User: The target is a NusA N-terminal domain-containing protein from Coprobacillaceae: MASNRKFMSALNALCEEKGIEKDVFLEMLKESIAKAYKKNYMVPEANVRVEINEKTGKIRLFEIRTVVDDLEDEDLEVSLDEAHDINPNYQVGDIVETESDVD

The starting antibody Fv, numbered sequentially along each chain (H: heavy, L: light; target residues unprefixed), is: VH: QVQLQQSGAELMKPGASVKISCKATGYKVKASPMEWVKQRPGHGLEWIGEIYPSRGEINYNEKFKGKATFTADTSSNTAYMQLSSLTSEDSAVYYCARRKRFGTNIKDYWGQGTSVTVSS VL: DIKMTQSPSSMYASLGERVTITCKASQDIIKLLSWFQQKPGKSPKTLIYRASKLMDGVPSRFSGSGSGQDYSLTISSLEYEDMGIYYCLQDRALPPTFGSGTKLEIK

The two are predicted to dock like this:
Amino acid sequence: MASNRKFMSALNALCEEKGIEKDVFLEMLKESIAKAYKKNYMVPEANVRVEINEKTGKIRLFEIRTVVDDLEDEDLEVSLDEAHDINPNYQVGDIVETESDVD
Amino acid sequence: QVQLQQSGAELMKPGASVKISCKATGYKVKASPMEWVKQRPGHGLEWIGEIYPSRGEINYNEKFKGKATFTADTSSNTAYMQLSSLTSEDSAVYYCARRKRFGTNIKDYWGQGTSVTVSS
Amino acid sequence: DIKMTQSPSSMYASLGERVTITCKASQDIIKLLSWFQQKPGKSPKTLIYRASKLMDGVPSRFSGSGSGQDYSLTISSLEYEDMGIYYCLQDRALPPTFGSGTKLEIK
Repeated sequence: MASNRKFMSALNALCEEKGIEKDVFLEMLKESIAKAYKKNYMVPEANVRVEINEKTGKIRLFEIRTVVDDLEDEDLEVSLDEAHDINPNYQVGDIVETESDVD
Repeated sequence: QVQLQQSGAELMKPGASVKISCKATGYKVKASPMEWVKQRPGHGLEWIGEIYPSRGEINYNEKFKGKATFTADTSSNTAYMQLSSLTSEDSAVYYCARRKRFGTNIKDYWGQGTSVTVSS
Repeated sequence: DIKMTQSPSSMYASLGERVTITCKASQDIIKLLSWFQQKPGKSPKTLIYRASKLMDGVPSRFSGSGSGQDYSLTISSLEYEDMGIYYCLQDRALPPTFGSGTKLEIK
């Protein structure tokens, strides 16, 4: 937590020094984190969304998959049974975001 | 319930080939990587490689290229490993495994093992 | 290949004792490390994934820690059922590689 706040302070200072829009830099950073996650845990074609809290620097990562009844690719899809473990209201065709427990 | 059921023990002669099966229930073998692991007494565990059928991806440990060949039959939900040109060094227990690396309910499943004995 | 140096190769310990097993990687594996237990005649069972995450159904007396190149598995209070061989495995780079194993026996 404290090290993330120092990171966010350094990021703000760097953006001011280099004249880079903070929002643009944060989106580039999110894309880099998502790419690294897919390389280590999934496949390049997977869908991953990253959130960065601008005040605390906390990073949250979500795996994005489609609910299917005939699972063919676990990196892109989730079975109806697994989706129901998350929320029993999910139906085939729904988009499911599951938060990763990666530190 | 996910289960991996492997074919039975094999007694083989040097130079022969053997094909070990790993039948999955409770999930589709086409949808995830299946890994193969060798265990020889005194040599611990060695990763042989993996097959990801839906993605057409196969990764062999360089040590086992030319020795092991992976296939999968999605209609029978079964993965296979063939070992060729058997020698006494191929005498081992072979495992298939499905290790989940992301998503919910992170769980690993291992087959019961298939003993291959190559006699002289 | 990433080399995993596991120690000790074997050990004896008493019931209730704290047990620690270590693995050192030849390079940074960014916590992409698993711990396995194998009992005689059985297949391996995963205890820990991502260095410190406990698999469902694994007793809380098991814990994992470490980062970079240095990792450990701890059993806080040894029970009779914990006897077996323990392996680490890195998943940072292909091929994944196992430690040589630690045989844990109870006095």

Reply: All structures and binding outcomes here are computer predictions, not measurements.

User: What happens to binding with H:Ser32Arg + L:Lys31Asn? The serine lies against Glu74, and the lysine grazes Asp103.

Reply: It likely falls sharply. No reliable pose emerges, though arginine may crowd Glu74.

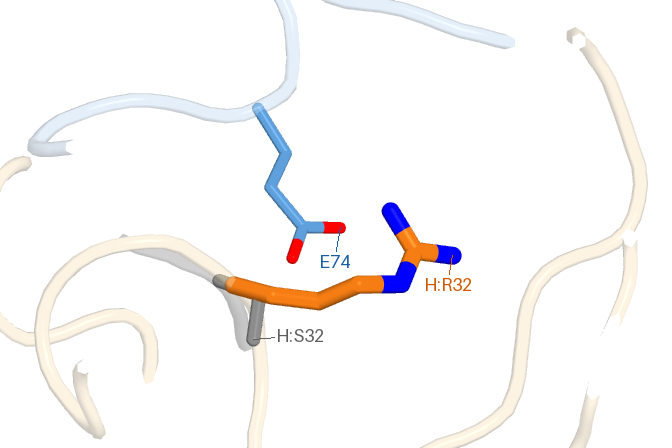
H:Ser32Arg beside Glu74, with the old side chain gray, the new orange and the target blue. In every panel, a dashed line is a polar contact in that particular model; the text counts only contacts that most of the models share.

User: Would binding stay the same with L:Leu32Tyr + L:Lys53Pro? The leucine touches Asn40 and Tyr41; the lysine bonds to Asp101's backbone and pairs with Asp103.

Reply: No, it is predicted to plunge, leaving the pose uncertain. Proline can supply neither of lysine's bonds.

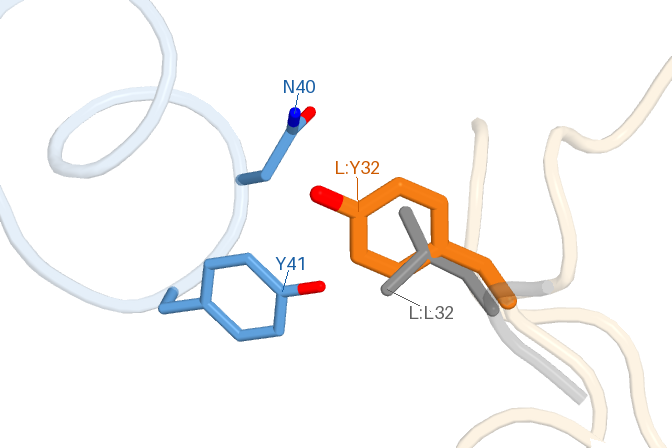
L:Leu32Tyr near Asn40 and Tyr41, overlaid on the reference pose.

User: Should I worry about H:Gly103Arg + L:Lys31His? The glycine's backbone hydrogen-bonds to Glu63, and the lysine skims Asp103.

Reply: Yes, predicted binding is far weaker, with no dependable pose. Arginine may be too long for this part of CDR-H3.

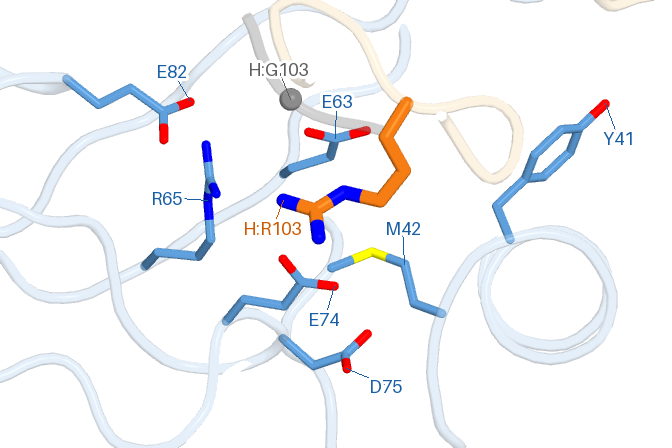
H:Gly103Arg near Glu63 and Arg65, overlaid on the reference pose.

User: Could L:Leu32Phe + L:Tyr49Asn boost affinity? The leucine meets Asn40 and Tyr41, and the framework tyrosine hydrogen-bonds to Asp101.

Reply: No, it likely reduces it. Phenylalanine keeps only Tyr41, and asparagine seems too short to reach Asp101. L:Arg50 also loses its Asp101 salt bridge.

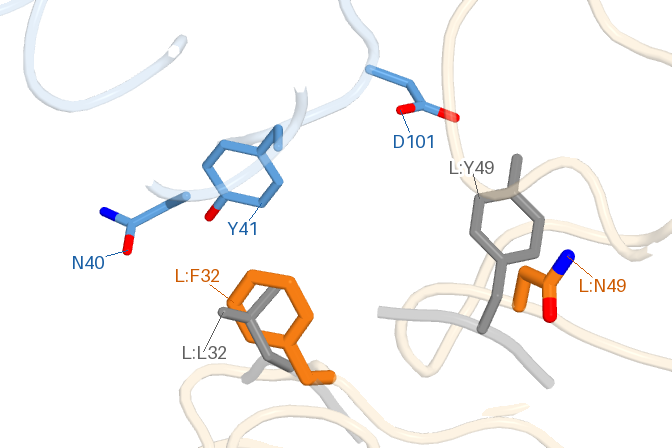
L:Leu32Phe + L:Tyr49Asn with Asn40, Tyr41 and Asp101.

User: Does H:Arg55Tyr + H:Phe102Ile damage the interface? The arginine touches Val43 and salt-bridges Glu45 and Asp73; the phenylalanine contacts Met42, Glu63, Arg65, Glu74 and Asp75.

Reply: Yes, binding likely suffers badly, and no pose is convincing. Losing both a charge anchor and a broad ring could explain it.

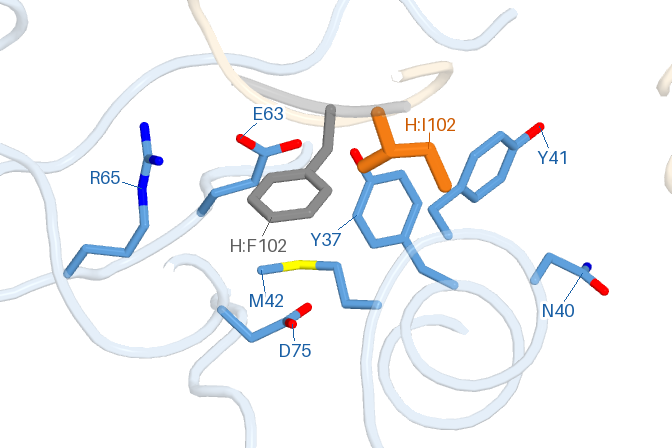
H:Phe102Ile near Met42, Glu63 and Arg65, overlaid on the reference pose.

User: Is H:Arg55Tyr + H:Phe102Leu + H:Thr104Gly beneficial? Besides those arginine and phenylalanine contacts, it involves a threonine that hydrogen-bonds to Glu82 and touches Ile86.

Reply: No, it is predicted to be very detrimental, with an unresolved pose. Leucine does not rescue the design, although the shared H:Arg55Tyr could be responsible.

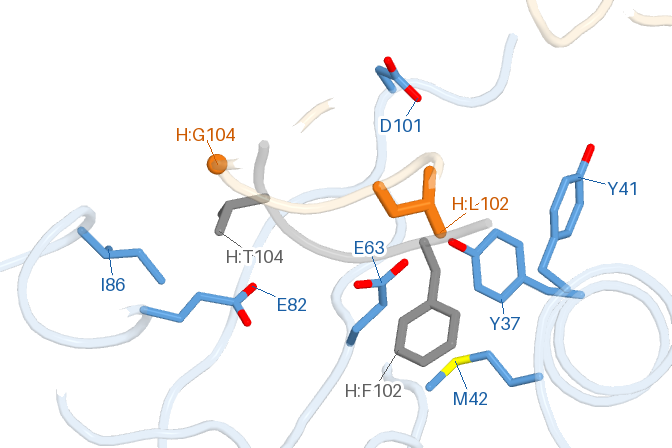
H:Phe102Leu + H:Thr104Gly near Met42 and Glu82, overlaid on the reference pose.

User: What about H:Arg55Glu + L:Arg50Lys? The first arginine pairs with Glu45 and Asp73; the second pairs with Asp101 and touches Tyr41 and Val102.

Reply: Binding likely drops steeply, without a trustworthy pose. Lysine preserves charge, but glutamate would face two acids that probably repel it.

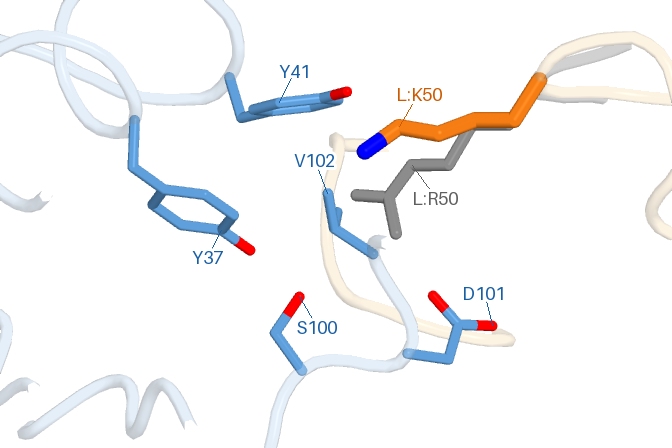
L:Arg50Lys near Tyr41 and Asp101, overlaid on the reference pose.

User: If H:Gly103Asn + H:Asp108Arg were the only difference, would binding hold level? The glycine's backbone bonds to Glu63; the aspartate has no lasting contact.

Reply: No, it is predicted to increase, making this the reference. Asparagine lies against Glu63 and Ser100 and hydrogen-bonds to Thr98 and Glu99's backbone. The pose shifts: H:Lys28 gains a salt bridge to Glu72, while H:Arg98 loses one to Glu74. The asparagine's bonds plausibly help, but H:Arg108, though making no stable contact, may also suit this acidic target.

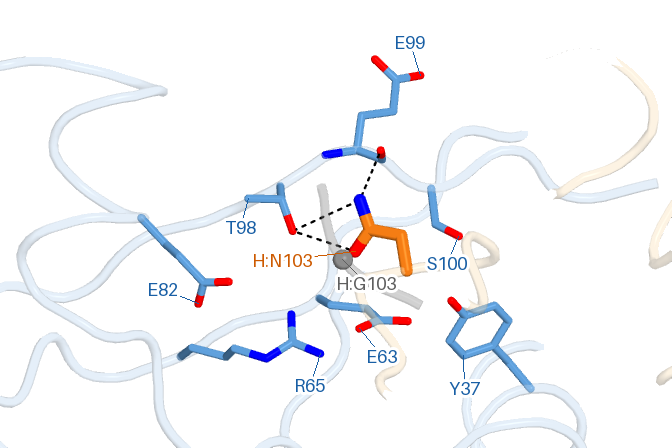
H:Gly103Asn with Glu63, Thr98, Glu99 and Ser100.

User: Might H:Arg101His + H:Asn103Asp wreck binding? The arginine touches Tyr41 and Met42 and salt-bridges Glu63 and Asp75, close to Arg65. The asparagine bonds to Thr98 and Glu99.

Reply: Binding is predicted to worsen. Histidine hydrogen-bonds to Asp75, but both salt bridges disappear. Aspartate loses asparagine's bonds and puts negative charge beside Glu63, probably an unfavorable pairing.

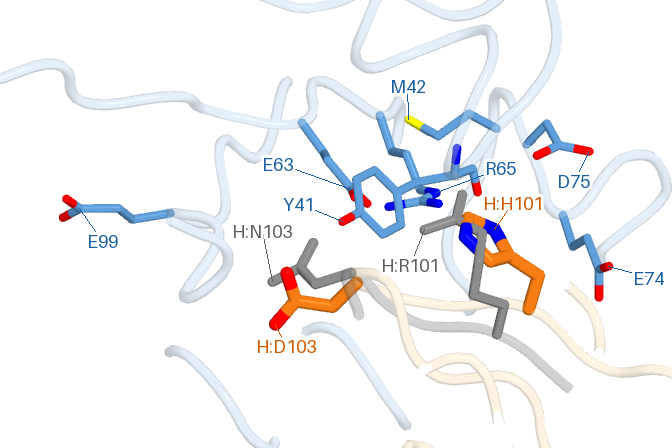
H:Arg101His + H:Asn103Asp with Tyr41, Glu63 and Asp75.

User: Could H:Ser54Leu + H:Arg55Glu strengthen binding? The serine bonds to Glu72's backbone, and the arginine pairs with Glu45 and Asp73.

Reply: No, it likely weakens it greatly, with no credible pose. Leucine lacks the hydroxyl, and charge reversal again probably invites repulsion.

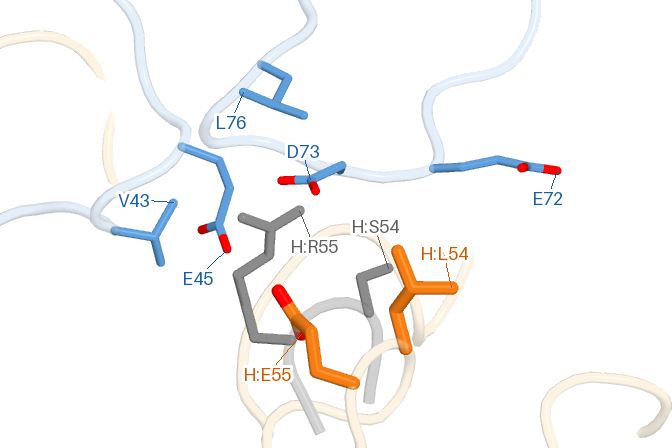
H:Ser54Leu + H:Arg55Glu near Glu45, Glu72 and Asp73, overlaid on the reference pose.

User: Can you tell whether H:Ala31His + H:Arg101Phe does damage? The alanine nestles against Leu71 and Glu72, backbone-bonded to Glu74; the arginine bridges Glu63 and Asp75.

Reply: Yes, predicted binding collapses, and the pose is uncertain. Histidine may overfill alanine's space, while phenylalanine's ring cannot hydrogen-bond to those acids.

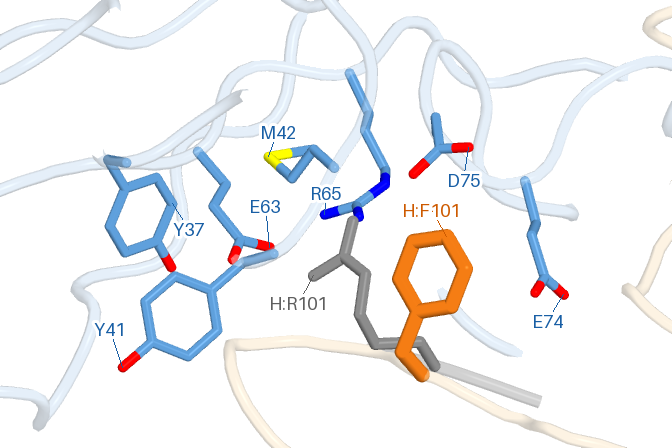
H:Arg101Phe with Tyr41, Glu63 and Asp75.

User: Can H:Arg99Gln + L:Leu32Tyr be regarded as helpful? The arginine brushes Glu74, and the leucine rests on Tyr41.

Reply: No, it is likely detrimental. Both replacements keep those contacts, yet H:Ser54 and H:Arg101 lose hydrogen bonds to the target's backbone. The local contacts don't explain why.

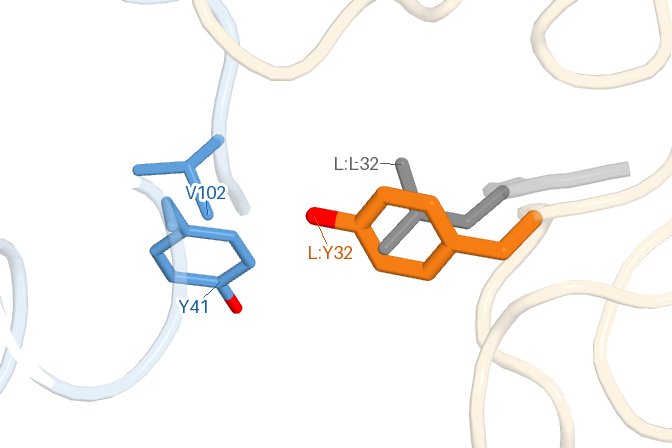
L:Leu32Tyr with Tyr41 and Val102.

User: How does binding respond to H:Ala31Pro + H:Arg101Gly? The alanine's backbone bonds to Glu74; the arginine reaches Tyr41, Met42, Glu63 and Asp75.

Reply: It likely goes far down, with no settled pose. Proline cannot donate a backbone hydrogen bond, and glycine presumably leaves a hole.

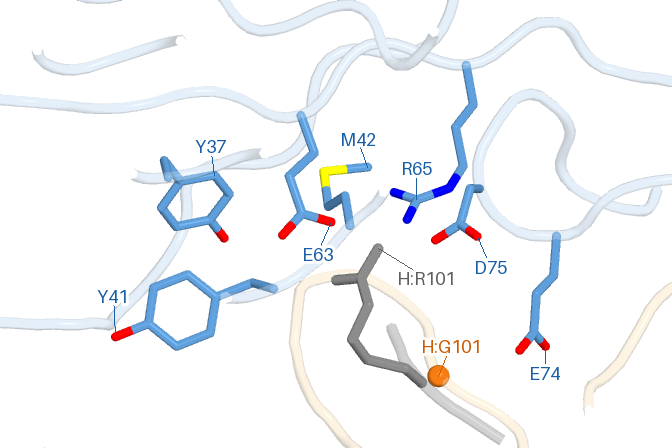
H:Arg101Gly with Tyr41, Met42 and Glu63.

User: Would H:Ala31Ile + H:Asn103Phe leave binding unchanged? The alanine bonds to Glu74, the asparagine to Thr98 and Glu99.

Reply: No, it is expected to decrease. Isoleucine touches Leu71, Glu72 and Glu74 but loses the backbone bond. Phenylalanine spreads across Glu63, Arg65, Ile86, Val96 and Thr98, apparently without making up for the missing hydrogen bonds.

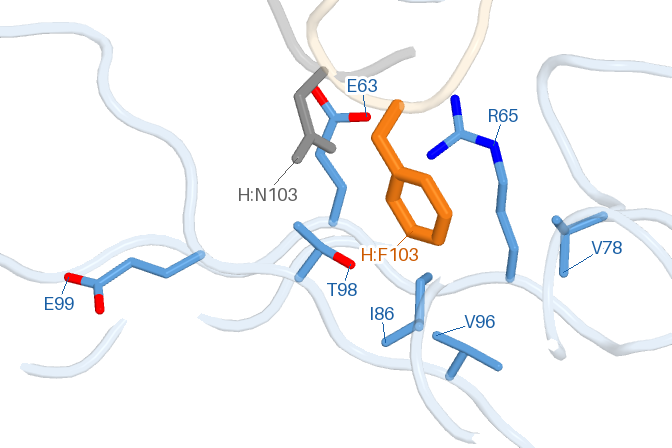
H:Asn103Phe with Arg65, Ile86, Val96 and Thr98.

User: Should H:Pro33Ile + H:Arg101Tyr + L:Leu32Pro worry me? The proline grazes Glu74, the arginine pairs with Glu63 and Asp75, and the leucine touches Tyr41.

Reply: No, it is predicted to enhance binding and becomes the reference. Tyrosine packs against Tyr41 and Met42, hydrogen-bonds to Glu63 and keeps the backbone bond to Glu74. Isoleucine still only grazes Glu74, and L:Pro32 loses contact. A hydroxyl-bearing ring may suit this mixed surface while removing positive charge near Arg65, though the mutations aren't separated.

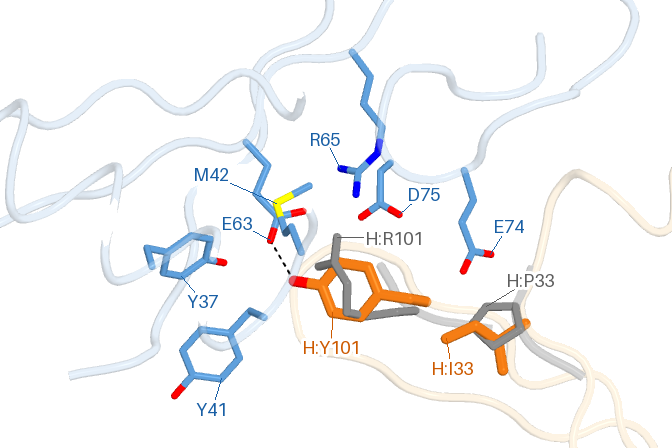
H:Pro33Ile + H:Arg101Tyr with Tyr41, Met42, Glu63 and Glu74.

User: Could H:Ile33Pro + H:Thr104Ala raise affinity? The isoleucine skims Glu74; the threonine now only brushes Tyr37, Glu63 and Ser100 through Val102.

Reply: Yes, it likely does, and this becomes the reference. The restored proline remains peripheral, while alanine settles against Tyr41 and Val102. H:Tyr101 gains a hydrogen bond to Tyr37, and H:Asn103 and H:Ser54 regain bonds to Thr98 and Glu72 lost in the previous step. The smaller side chain may let CDR-H3 seat better.

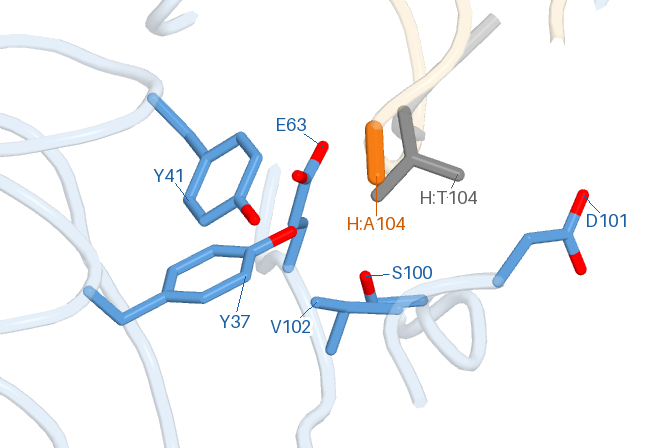
H:Thr104Ala with Tyr37, Tyr41 and Val102.

User: Does H:Lys100Arg + H:Asn103Met harm the interface? The lysine pairs with Glu82; the asparagine hydrogen-bonds to Glu63, Thr98, Glu99 and Asp101, partly through its backbone.

Reply: Yes, binding likely suffers heavily. Arginine pairs with both Glu74 and Glu82, but methionine merely touches Thr98, and H:Ala104 loses its packing. The vanished hydrogen bonds probably outweigh the added salt bridge.

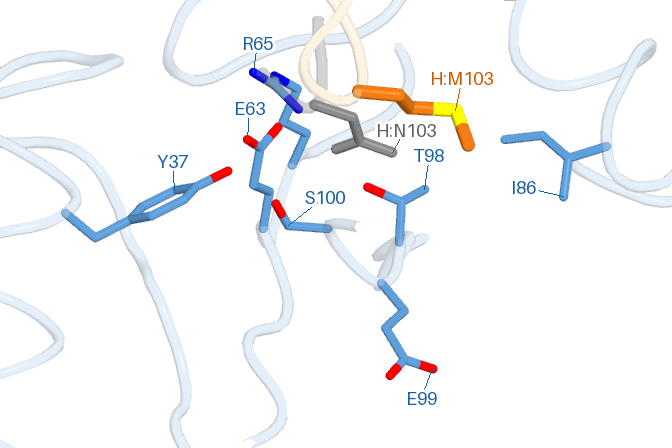
H:Asn103Met with Glu63, Thr98 and Glu99.

User: Which design comes out best?

Reply: The one carrying H:Arg101Tyr + H:Gly103Asn + H:Thr104Ala + H:Asp108Arg + L:Leu32Pro, with a confidently modelled interface and predicted binding far above the start: VH: QVQLQQSGAELMKPGASVKISCKATGYKVKASPMEWVKQRPGHGLEWIGEIYPSRGEINYNEKFKGKATFTADTSSNTAYMQLSSLTSEDSAVYYCARRKYFNANIKRYWGQGTSVTVSS VL: DIKMTQSPSSMYASLGERVTITCKASQDIIKPLSWFQQKPGKSPKTLIYRASKLMDGVPSRFSGSGSGQDYSLTISSLEYEDMGIYYCLQDRALPPTFGSGTKLEIK

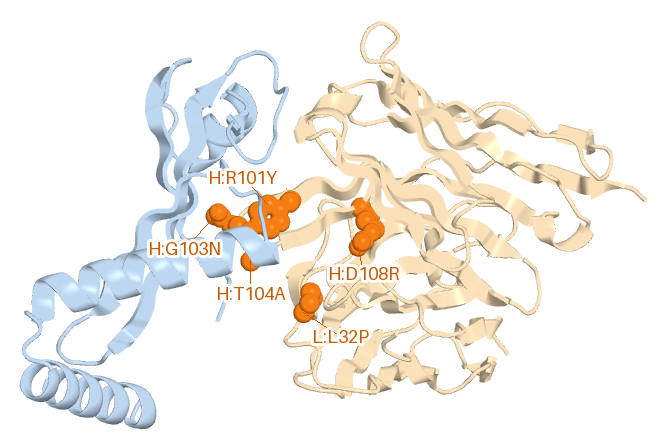
The final complex, with the target pale blue, the binder pale orange and changed side chains as orange spheres.

User: What does this target want from a binder?

Reply: The predictions favor positive charges facing its acids: H:Lys28 at Asp70 and Glu72, H:Arg55 at Glu45 and Asp73, H:Lys100 at Glu82, and L:Lys31 and L:Lys53 at Asp103 and Asp101. In CDR-H3 they favor a ring with a hydroxyl at H:101, phenylalanine at H:102, a compact, neutral hydrogen-bonder at H:103 and a small nonpolar residue at H:104. Small H:Ala31 and H:Ser32 suit the loop around Glu74.

They disfavor acids at H:55 or H:103, bulk at H:31 or H:103, and aromatics at L:32. Mutations always come in combination here, so each individual preference remains an inference.